# Minibinder design against a four helix bundle protein from Crocinitomicaceae

Target: MKPNKEILQAKIDARHYSRELIRDVFQATEHFPKNDPERIASQLRKKVLSASSFLAHGTVKHDVDEQKQDLLIVMGELREVLKFITIAHHLRYATDLEKSKVRNSISNVINALDKLVISLGGFE

Starting binder: MSKRKPIEFFLDDENYMYVWRLKGDPDDPRFLVQYPDENGKQVRRRMTADELNDFRIRLRKRFQQ

The two are predicted to dock like this:
Amino acid sequence: MKPNKEILQAKIDARHYSRELIRDVFQATEHFPKNDPERIASQLRKKVLSASSFLAHGTVKHDVDEQKQDLLIVMGELREVLKFITIAHHLRYATDLEKSKVRNSISNVINALDKLVISLGGFE
Amino acid sequence: MSKRKPIEFFLDDENYMYVWRLKGDPDDPRFLVQYPDENGKQVRRRMTADELNDFRIRLRKRFQQ
Repeated sequence: MKPNKEILQAKIDARHYSRELIRDVFQATEHFPKNDPERIASQLRKKVLSASSFLAHGTVKHDVDEQKQDLLIVMGELREVLKFITIAHHLRYATDLEKSKVRNSISNVINALDKLVISLGGFE
Repeated sequence: MSKRKPIEFFLDDENYMYVWRLKGDPDDPRFLVQYPDENGKQVRRRMTADELNDFRIRLRKRFQQ
């Protein structure tokens, strides 16, 4: 696949898997205890929606440096989602299956994102 | 290479792959990649773009559950 087609496909994949990740997070957190003093459900939902927003903005920007910055923010937000789903699993809010689905969706998003970030260059 | 910081690509909440873009032909980019081997030891390997593309996916699968 030519580099332009690979980049376009990576953007498509990132958006697709971001939607799956949102679905996985909202499905898992729907069943969390209502008394959640650590506010894990709201933090998971906030972070995954933030990641989706930065991904949408970053992939349409004209400026390469601005695009890269937004994508690196997406990666940071996704790492936070991973942290919170791991905490949720340790607290027994999330099942093994729910944690696994969220982790798999995160992996699919970051596989597409790292392709995009590497293609943009500028490693300072 | 000492002047440039790598881009950090997380593998899980504790592990990262580090990538530097090496100077050279812009039509055939080359990379230095630092990653944990099967024993957890940090190693560095030079890769073409095609090698990196295949490798990053295989590496991340090691850190999935």

All structures and effects on binding here were computational predictions, not measurements.

Step 1. R21W/R56K was made in the starting binder, the first parent. Binder R21 had grazed target G121 and F123, while R56 had formed a salt bridge with target D114 and a hydrogen bond to the N111 backbone. With both replacements in place, predicted binding was weaker than the parent's, and they were dropped. No reliable pose emerged. Lysine keeps the charge but may not bridge both partners as arginine can, though the tryptophan could also have been responsible.

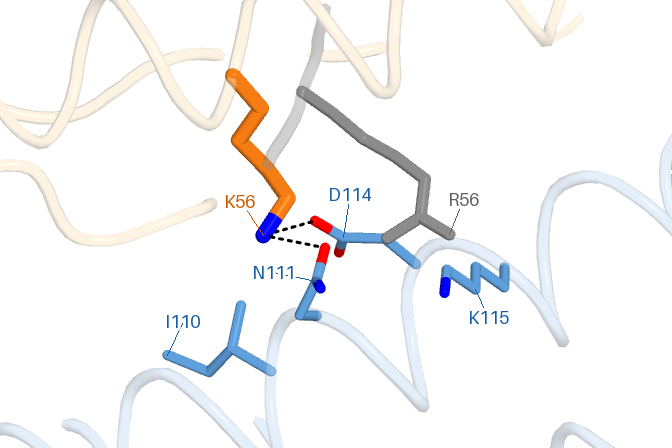
R56K near target N111 and D114, with the old side chain gray, the new one orange and target residues blue. Throughout, dashed lines are the polar contacts of just the one model drawn; the text goes by what most predictions agree on, which may be fewer bonds.

Step 2. D13E lengthened a binder loop residue that had only brushed target R79 and L82. The variant was predicted to bind far more avidly and became the parent. E13 formed a salt bridge with target R103, hydrogen-bonded to T86, packed on L82 and made a backbone hydrogen bond to R79, although binder F10 lost contact with L82. The extra methylene probably brought the carboxylate within reach of its polar partners.

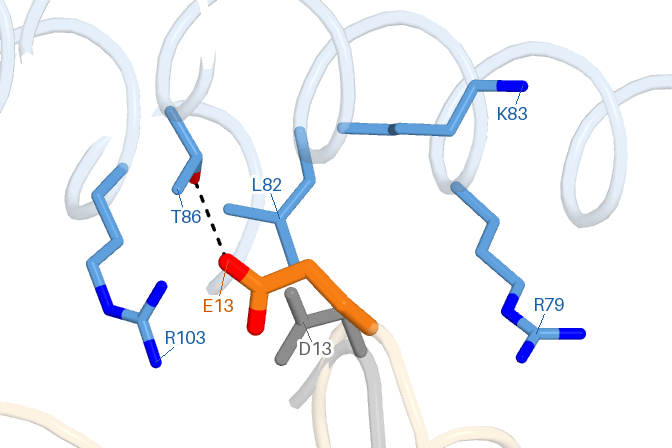
D13E among target R79, L82, T86 and R103.

Step 3. F10V/Q65N changed the binder's first strand and C-terminus. F10 had packed against target M75, L78, R79, I106 and I110, whereas Q65 had hardly touched R103. The variant was predicted to bind much worse and was discarded. Its placement was uncertain. Valine was plausibly too short for this largely hydrophobic patch, but was not tested alone.

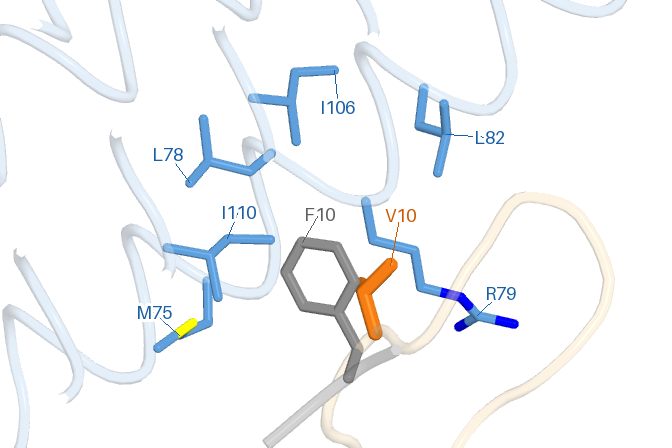
F10V beside target M75, L78, R79, I106 and I110.

Step 4. R4H/F63Q altered residues near either end of the binder. R4 had hydrogen-bonded to the backbone of target F123, and F63 had used its own backbone to bond to target R103. Computed binding was weaker with the pair, so the parent stayed. Neither new residue held a steady target contact, and binder F10 traded target M75 for L82. Losing the two peripheral hydrogen bonds may have loosened the fit.

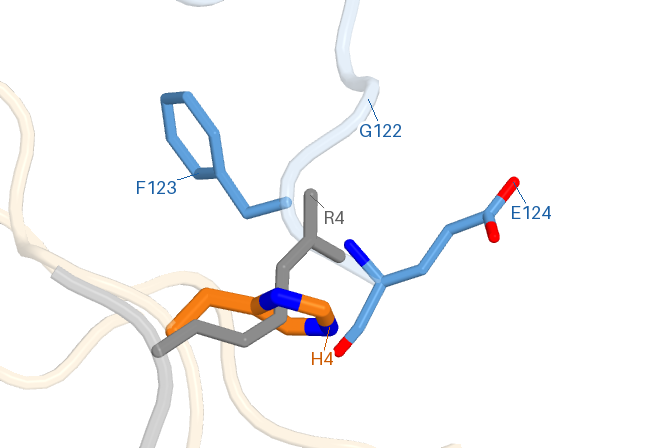
R4H near target G122, F123 and E124.

Step 5. Y16E replaced a tyrosine on the binder's second strand that had both packed against and hydrogen-bonded to target R79. The variant was expected to bind far less avidly than the parent and was set aside. The model found no dependable pose. Glutamate could in principle pair with arginine, so the result suggested that the ring's reach and packing mattered more than an opposite charge.

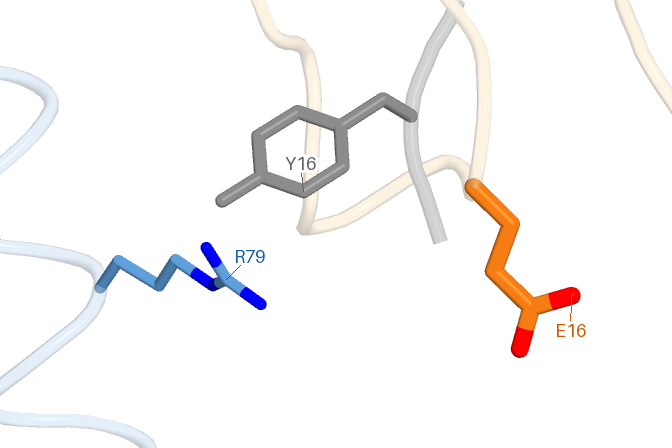
Y16E beside target R79, with the variant laid onto the parent's pose.

Step 6. N53Y/Q64M changed the binder's helix, where N53 had barely reached target K115 and Q64 had hydrogen-bonded to target S107. This variant was predicted to bind better, and it became the parent. Y53 lay against K115, and M64 packed on target L82, I106 and S107. Binder F10 regained target L82, while binder E13 and I57 gained packing on target T86 and N111, respectively. Added nonpolar contact apparently outweighed the lost hydrogen bond, though the credit could not be divided.

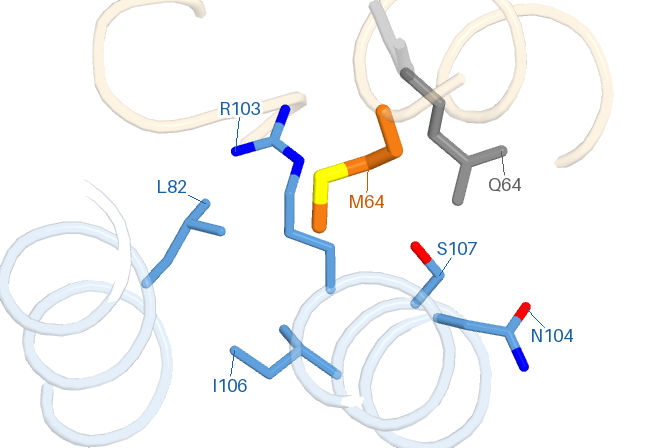
Q64M among target L82, I106 and S107.

Step 7. I7N/M64Q placed amides at two packing positions. Binder I7 had rested on target V117 and F123, and M64 on target L82, I106 and S107. With these in place, predicted binding was far weaker, and the parent was kept. No convincing pose was found. Earlier parents had docked with Q64, which cast suspicion on the polar asparagine facing hydrophobic residues, although the reversion may have contributed.

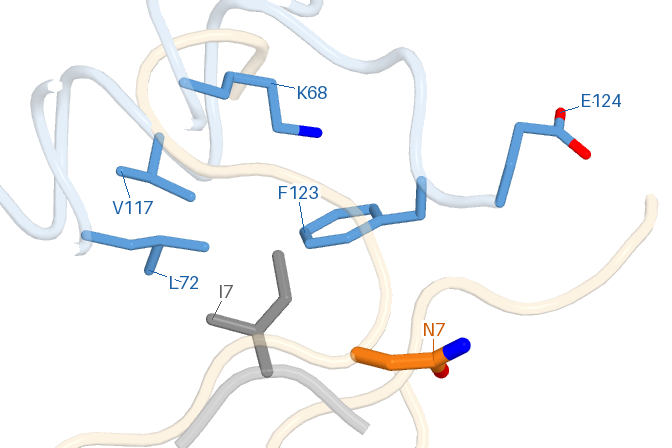
I7N near target V117 and F123, with the variant laid onto the parent's pose.

Step 8. D12N/R60M removed two binder charges. Loop residue D12 had skimmed target R79, L82 and R103; helix residue R60 had packed on target I110, hydrogen-bonded to N111 and formed a salt bridge with D114. The variant was predicted to bind far less avidly and was not kept. N12 remained marginal, and M60 retained only the I110 packing. Binder R56 gained a salt bridge to D114 but lost its bond to the N111 backbone. The loss of R60's polar contacts was the likelier cause.

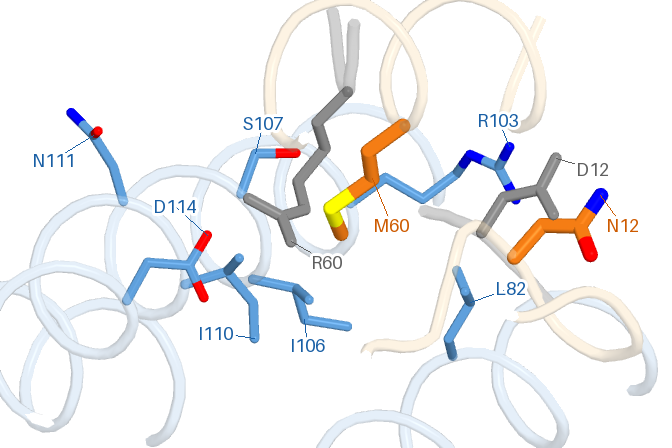
R60M and D12N, with target L82, R103, I110, N111 and D114.

Step 9. I7L/F31Y made two conservative replacements in the binder's strands. I7 had packed on target V117 and F123, and F31 on target I118 and F123. The variant was expected to bind better and took over as the parent. L7 added I118 to its contacts, while Y31 kept the same partners. Binder V19 now touched F123, and binder R56 showed a salt bridge with target D114. Snugger hydrophobic packing was a plausible reason, but neither replacement was isolated.

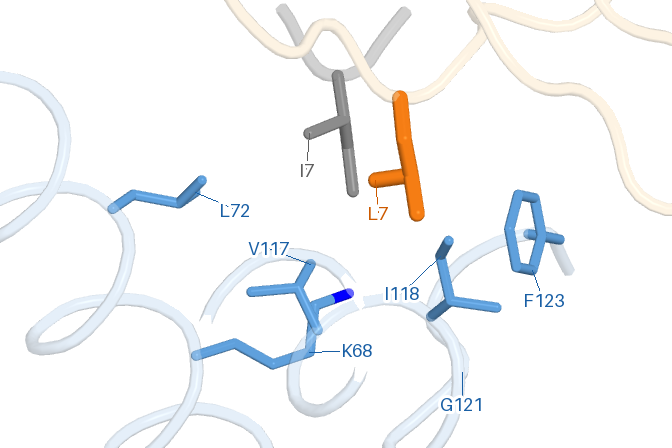
I7L beside target V117, I118 and F123.

Step 10. F9L/Y16F changed two binder aromatics. F9 had packed on target M75, D114, V117 and I118, and Y16 had lain against target R79 and hydrogen-bonded to it. Modelled binding was far weaker with the pair, which was dropped. The binder took a different pose, with L9 on target S107, I110 and N111, and F16 on R79, L82, K83 and T86. Losing the ring at 9, the hydroxyl at 16, or both may have undermined the original arrangement.

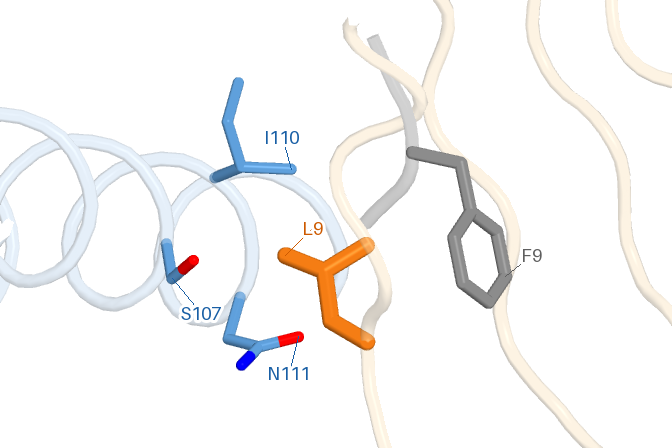
F9L with target S107, I110 and N111, the old binder laid onto the new pose.

Step 11. F9H/Q65K revisited binder F9, seated on target M75, D114, V117 and I118, along with Q65, which had scarcely met target R103. The variant was expected to bind far less avidly, leaving the parent unchanged. It could not be placed with confidence. Histidine may have been too small and polar for the F9 site, and a lysine near R103 could have added repulsion.

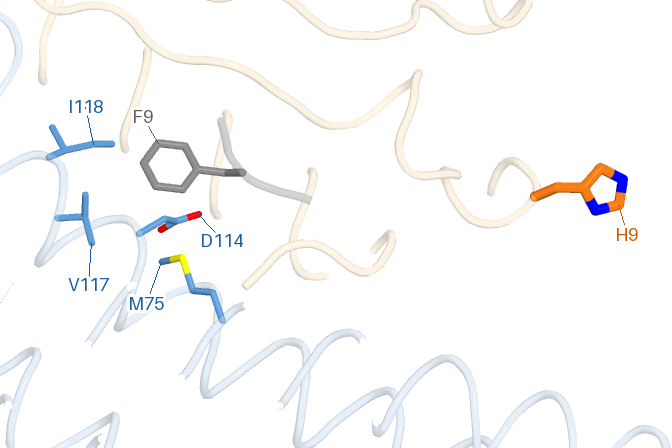
F9H near target M75, D114, V117 and I118, with the variant laid onto the parent's pose.

Step 12. R56L/R60S replaced both binder arginines that had formed salt bridges with target D114 and hydrogen bonds with N111. R56 had also packed on target K115, and R60 on S107 and I110. The variant was predicted to bind much worse and was abandoned. No settled pose appeared, presumably because neither leucine nor serine could supply the charge or reach that this polar network needed.

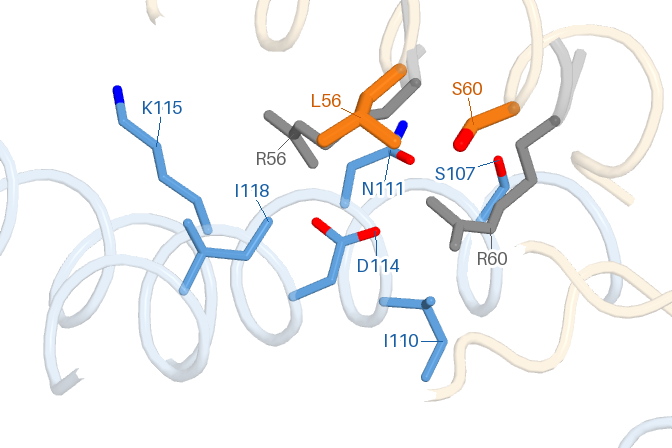
R56L and R60S near target N111 and D114, with the variant laid onto the parent's pose.

Step 13. R21N/M64R changed binder R21, by then packed on target F123, and M64, which in this parent had packed on target L82 and R103 and made a backbone hydrogen bond to R103. With both in place, computed binding was far weaker, so the parent stood. N21 still touched F123, but R64 packed only on target S107. Binder L7, E13 and R60 also lost packing on target V117, K83 and S107, respectively. A positive charge probably sat poorly beside L82 and R103, though N21's share was unknown.

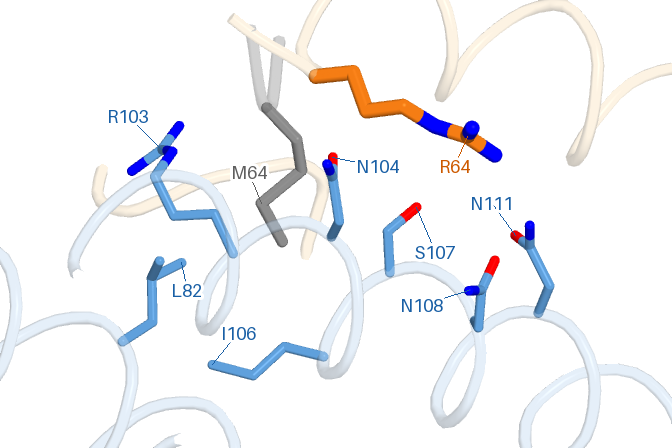
M64R near target L82, R103 and S107.

Step 14. R56Y alone exchanged the binder arginine that had engaged target D114, K115 and the N111 backbone. The variant was predicted to bind far less avidly than the parent and was not adopted. It yielded no trustworthy pose. This pointed to R56 itself as important, probably because a neutral ring could not replace its salt bridge and hydrogen bond.

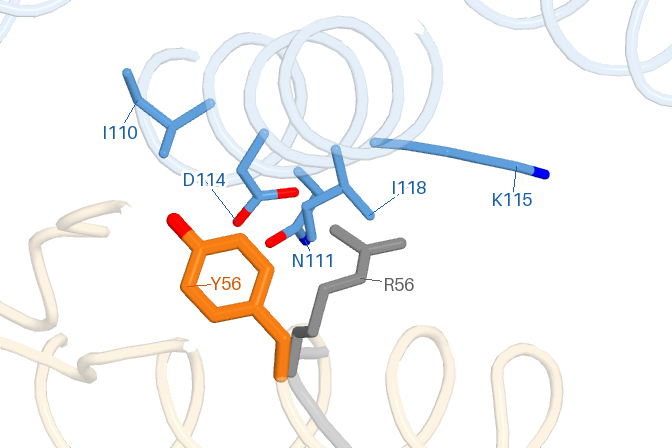
R56Y near target N111, D114 and K115, with the variant laid onto the parent's pose.

Step 15. F10M put a flexible side chain where the binder's ring had contacted target M75, L78, R79, L82, I106 and I110. The variant was predicted to bind about equally, and the parent was retained. M10 kept only M75, R79 and I110; binder F9 lost target M75 and V117, and binder Y16 stopped packing on R79. The thinner contacts did not explain the even result, though methionine may have been large and hydrophobic enough to stand in.

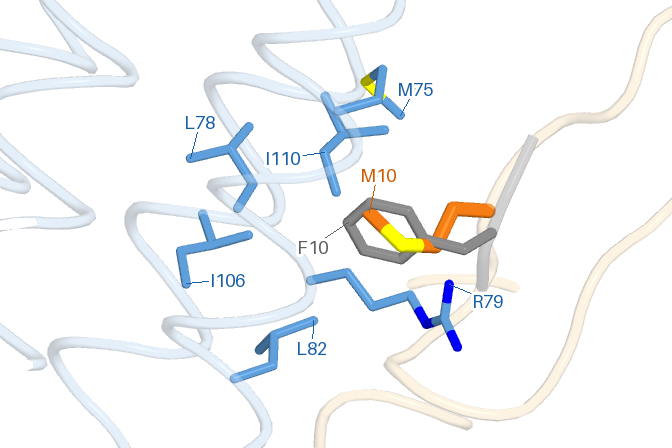
F10M among target M75, L78, R79, L82, I106 and I110.

Step 16. Y16E was tried again on the current parent, whose Y16 still packed against and hydrogen-bonded to target R79. With it in place, predicted binding was far weaker, and it was dropped. Once more there was no reliable pose, suggesting that the gains elsewhere could not make up for the missing tyrosine.

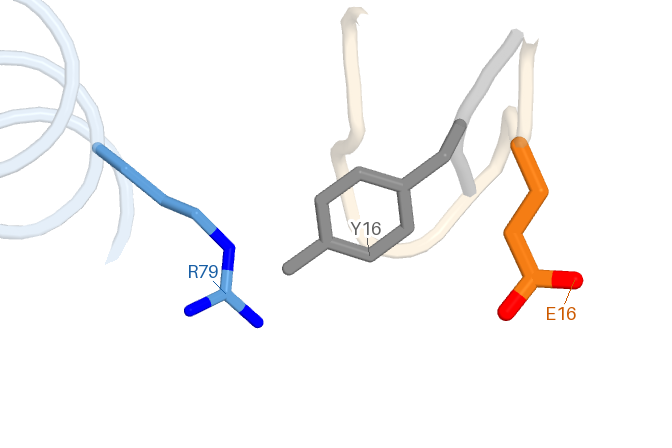
Y16E and target R79, with the variant laid onto the parent's pose.

Step 17. F9K introduced a charge where the binder's phenylalanine had packed on target M75, D114, V117 and I118. The variant was expected to bind far less avidly and was discarded. Its pose was unresolved. Despite the nearby acidic D114, the site appeared to need a large hydrophobic ring, consistent with the leucine and histidine variants.

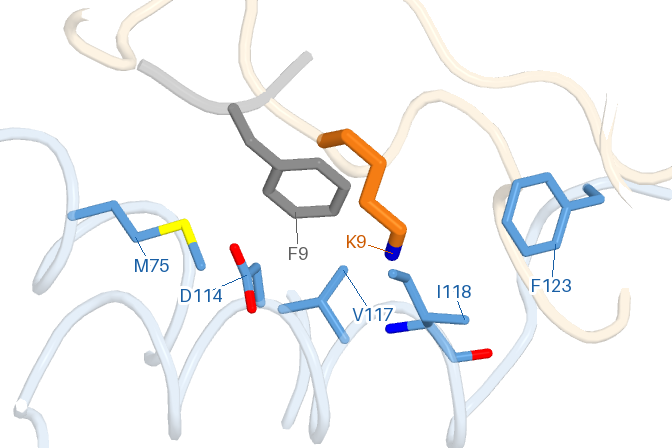
F9K near target M75, D114, V117 and I118, with the variant laid onto the parent's pose.

Step 18. F10W/R56H enlarged binder F10, in the target patch spanning M75 to L82 and I106 to I110, and shortened R56, the partner of target N111, D114 and K115. The variant was expected to bind much worse and was not carried forward. W10 kept most of the packing and hydrogen-bonded to the M75 backbone. H56 packed on and hydrogen-bonded to D114, but lacked the salt bridge and the other two partners. Given step 14, losing the arginine was the likelier cause, though tryptophan was not cleared.

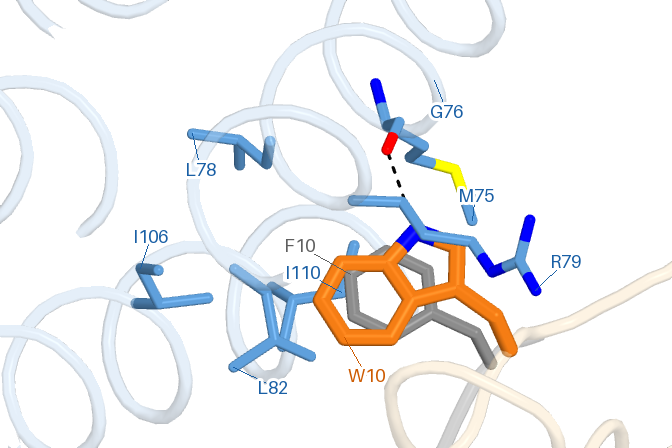
F10W among target M75, L78, R79, L82, I106 and I110.

Step 19. R60F/F63M changed the binder's helix, where R60 had contacted target S107, I110, N111 and D114, and the F63 backbone had hydrogen-bonded to target R103. Modelled binding was far weaker with the pair, and the parent stayed. No clear pose emerged. Phenylalanine could not reproduce R60's polar bonds, a plausible cause, although M63 may have played a part.

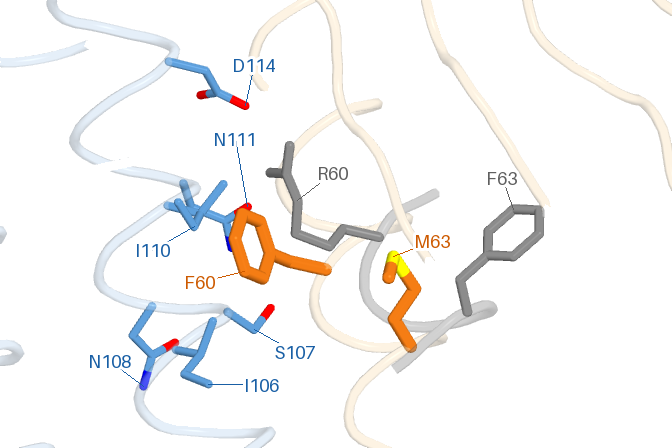
R60F and F63M near target S107, I110, N111 and D114, with the variant laid onto the parent's pose.

The best design came from step 9 and carried I7L/D13E/F31Y/N53Y/Q64M. It had a confidently modelled interface and was predicted to bind far better than the starting binder.

Final binder: MSKRKPLEFFLDEENYMYVWRLKGDPDDPRYLVQYPDENGKQVRRRMTADELYDFRIRLRKRFMQ

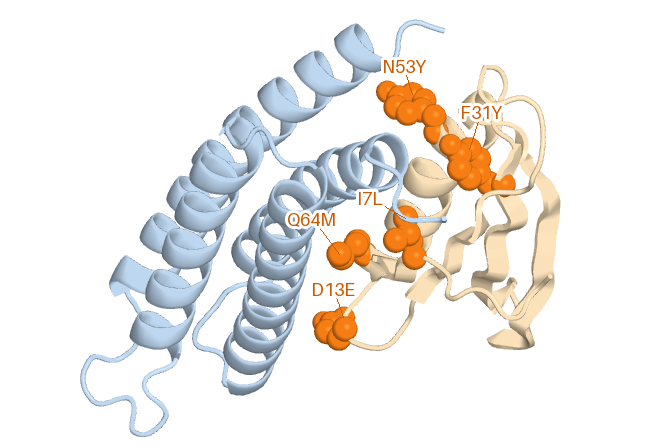
The final complex, with the target pale blue, the binder pale orange and side chains that differ from the start as orange spheres.

For this target, the predictions favored hydrophobic strand residues flanked by long polar side chains. Binder position 9 wanted phenylalanine against target M75, V117 and I118. Position 10 accepted phenylalanine or methionine in the neighboring patch around target M75, R79 and I110. Binder L7 and Y31, introduced together, suited target I118 and F123, while Y53 and M64, also a pair, added packing on target K115 and L82.

Among polar contacts, the predictions favored glutamate at binder position 13 to reach target T86 and R103, tyrosine at 16 against target R79, and arginines at 56 and 60 to engage target N111 and D114. Single replacements supported the choices at 9, 13, 16 and 56 most directly; the case for R60 rested on paired ones. The changes to avoid were a charge at 9, glutamate at 16 and loss of either helix arginine at 56 or 60, and, less certainly, a polar residue at 7, a small one at 10 or a positive one at 64.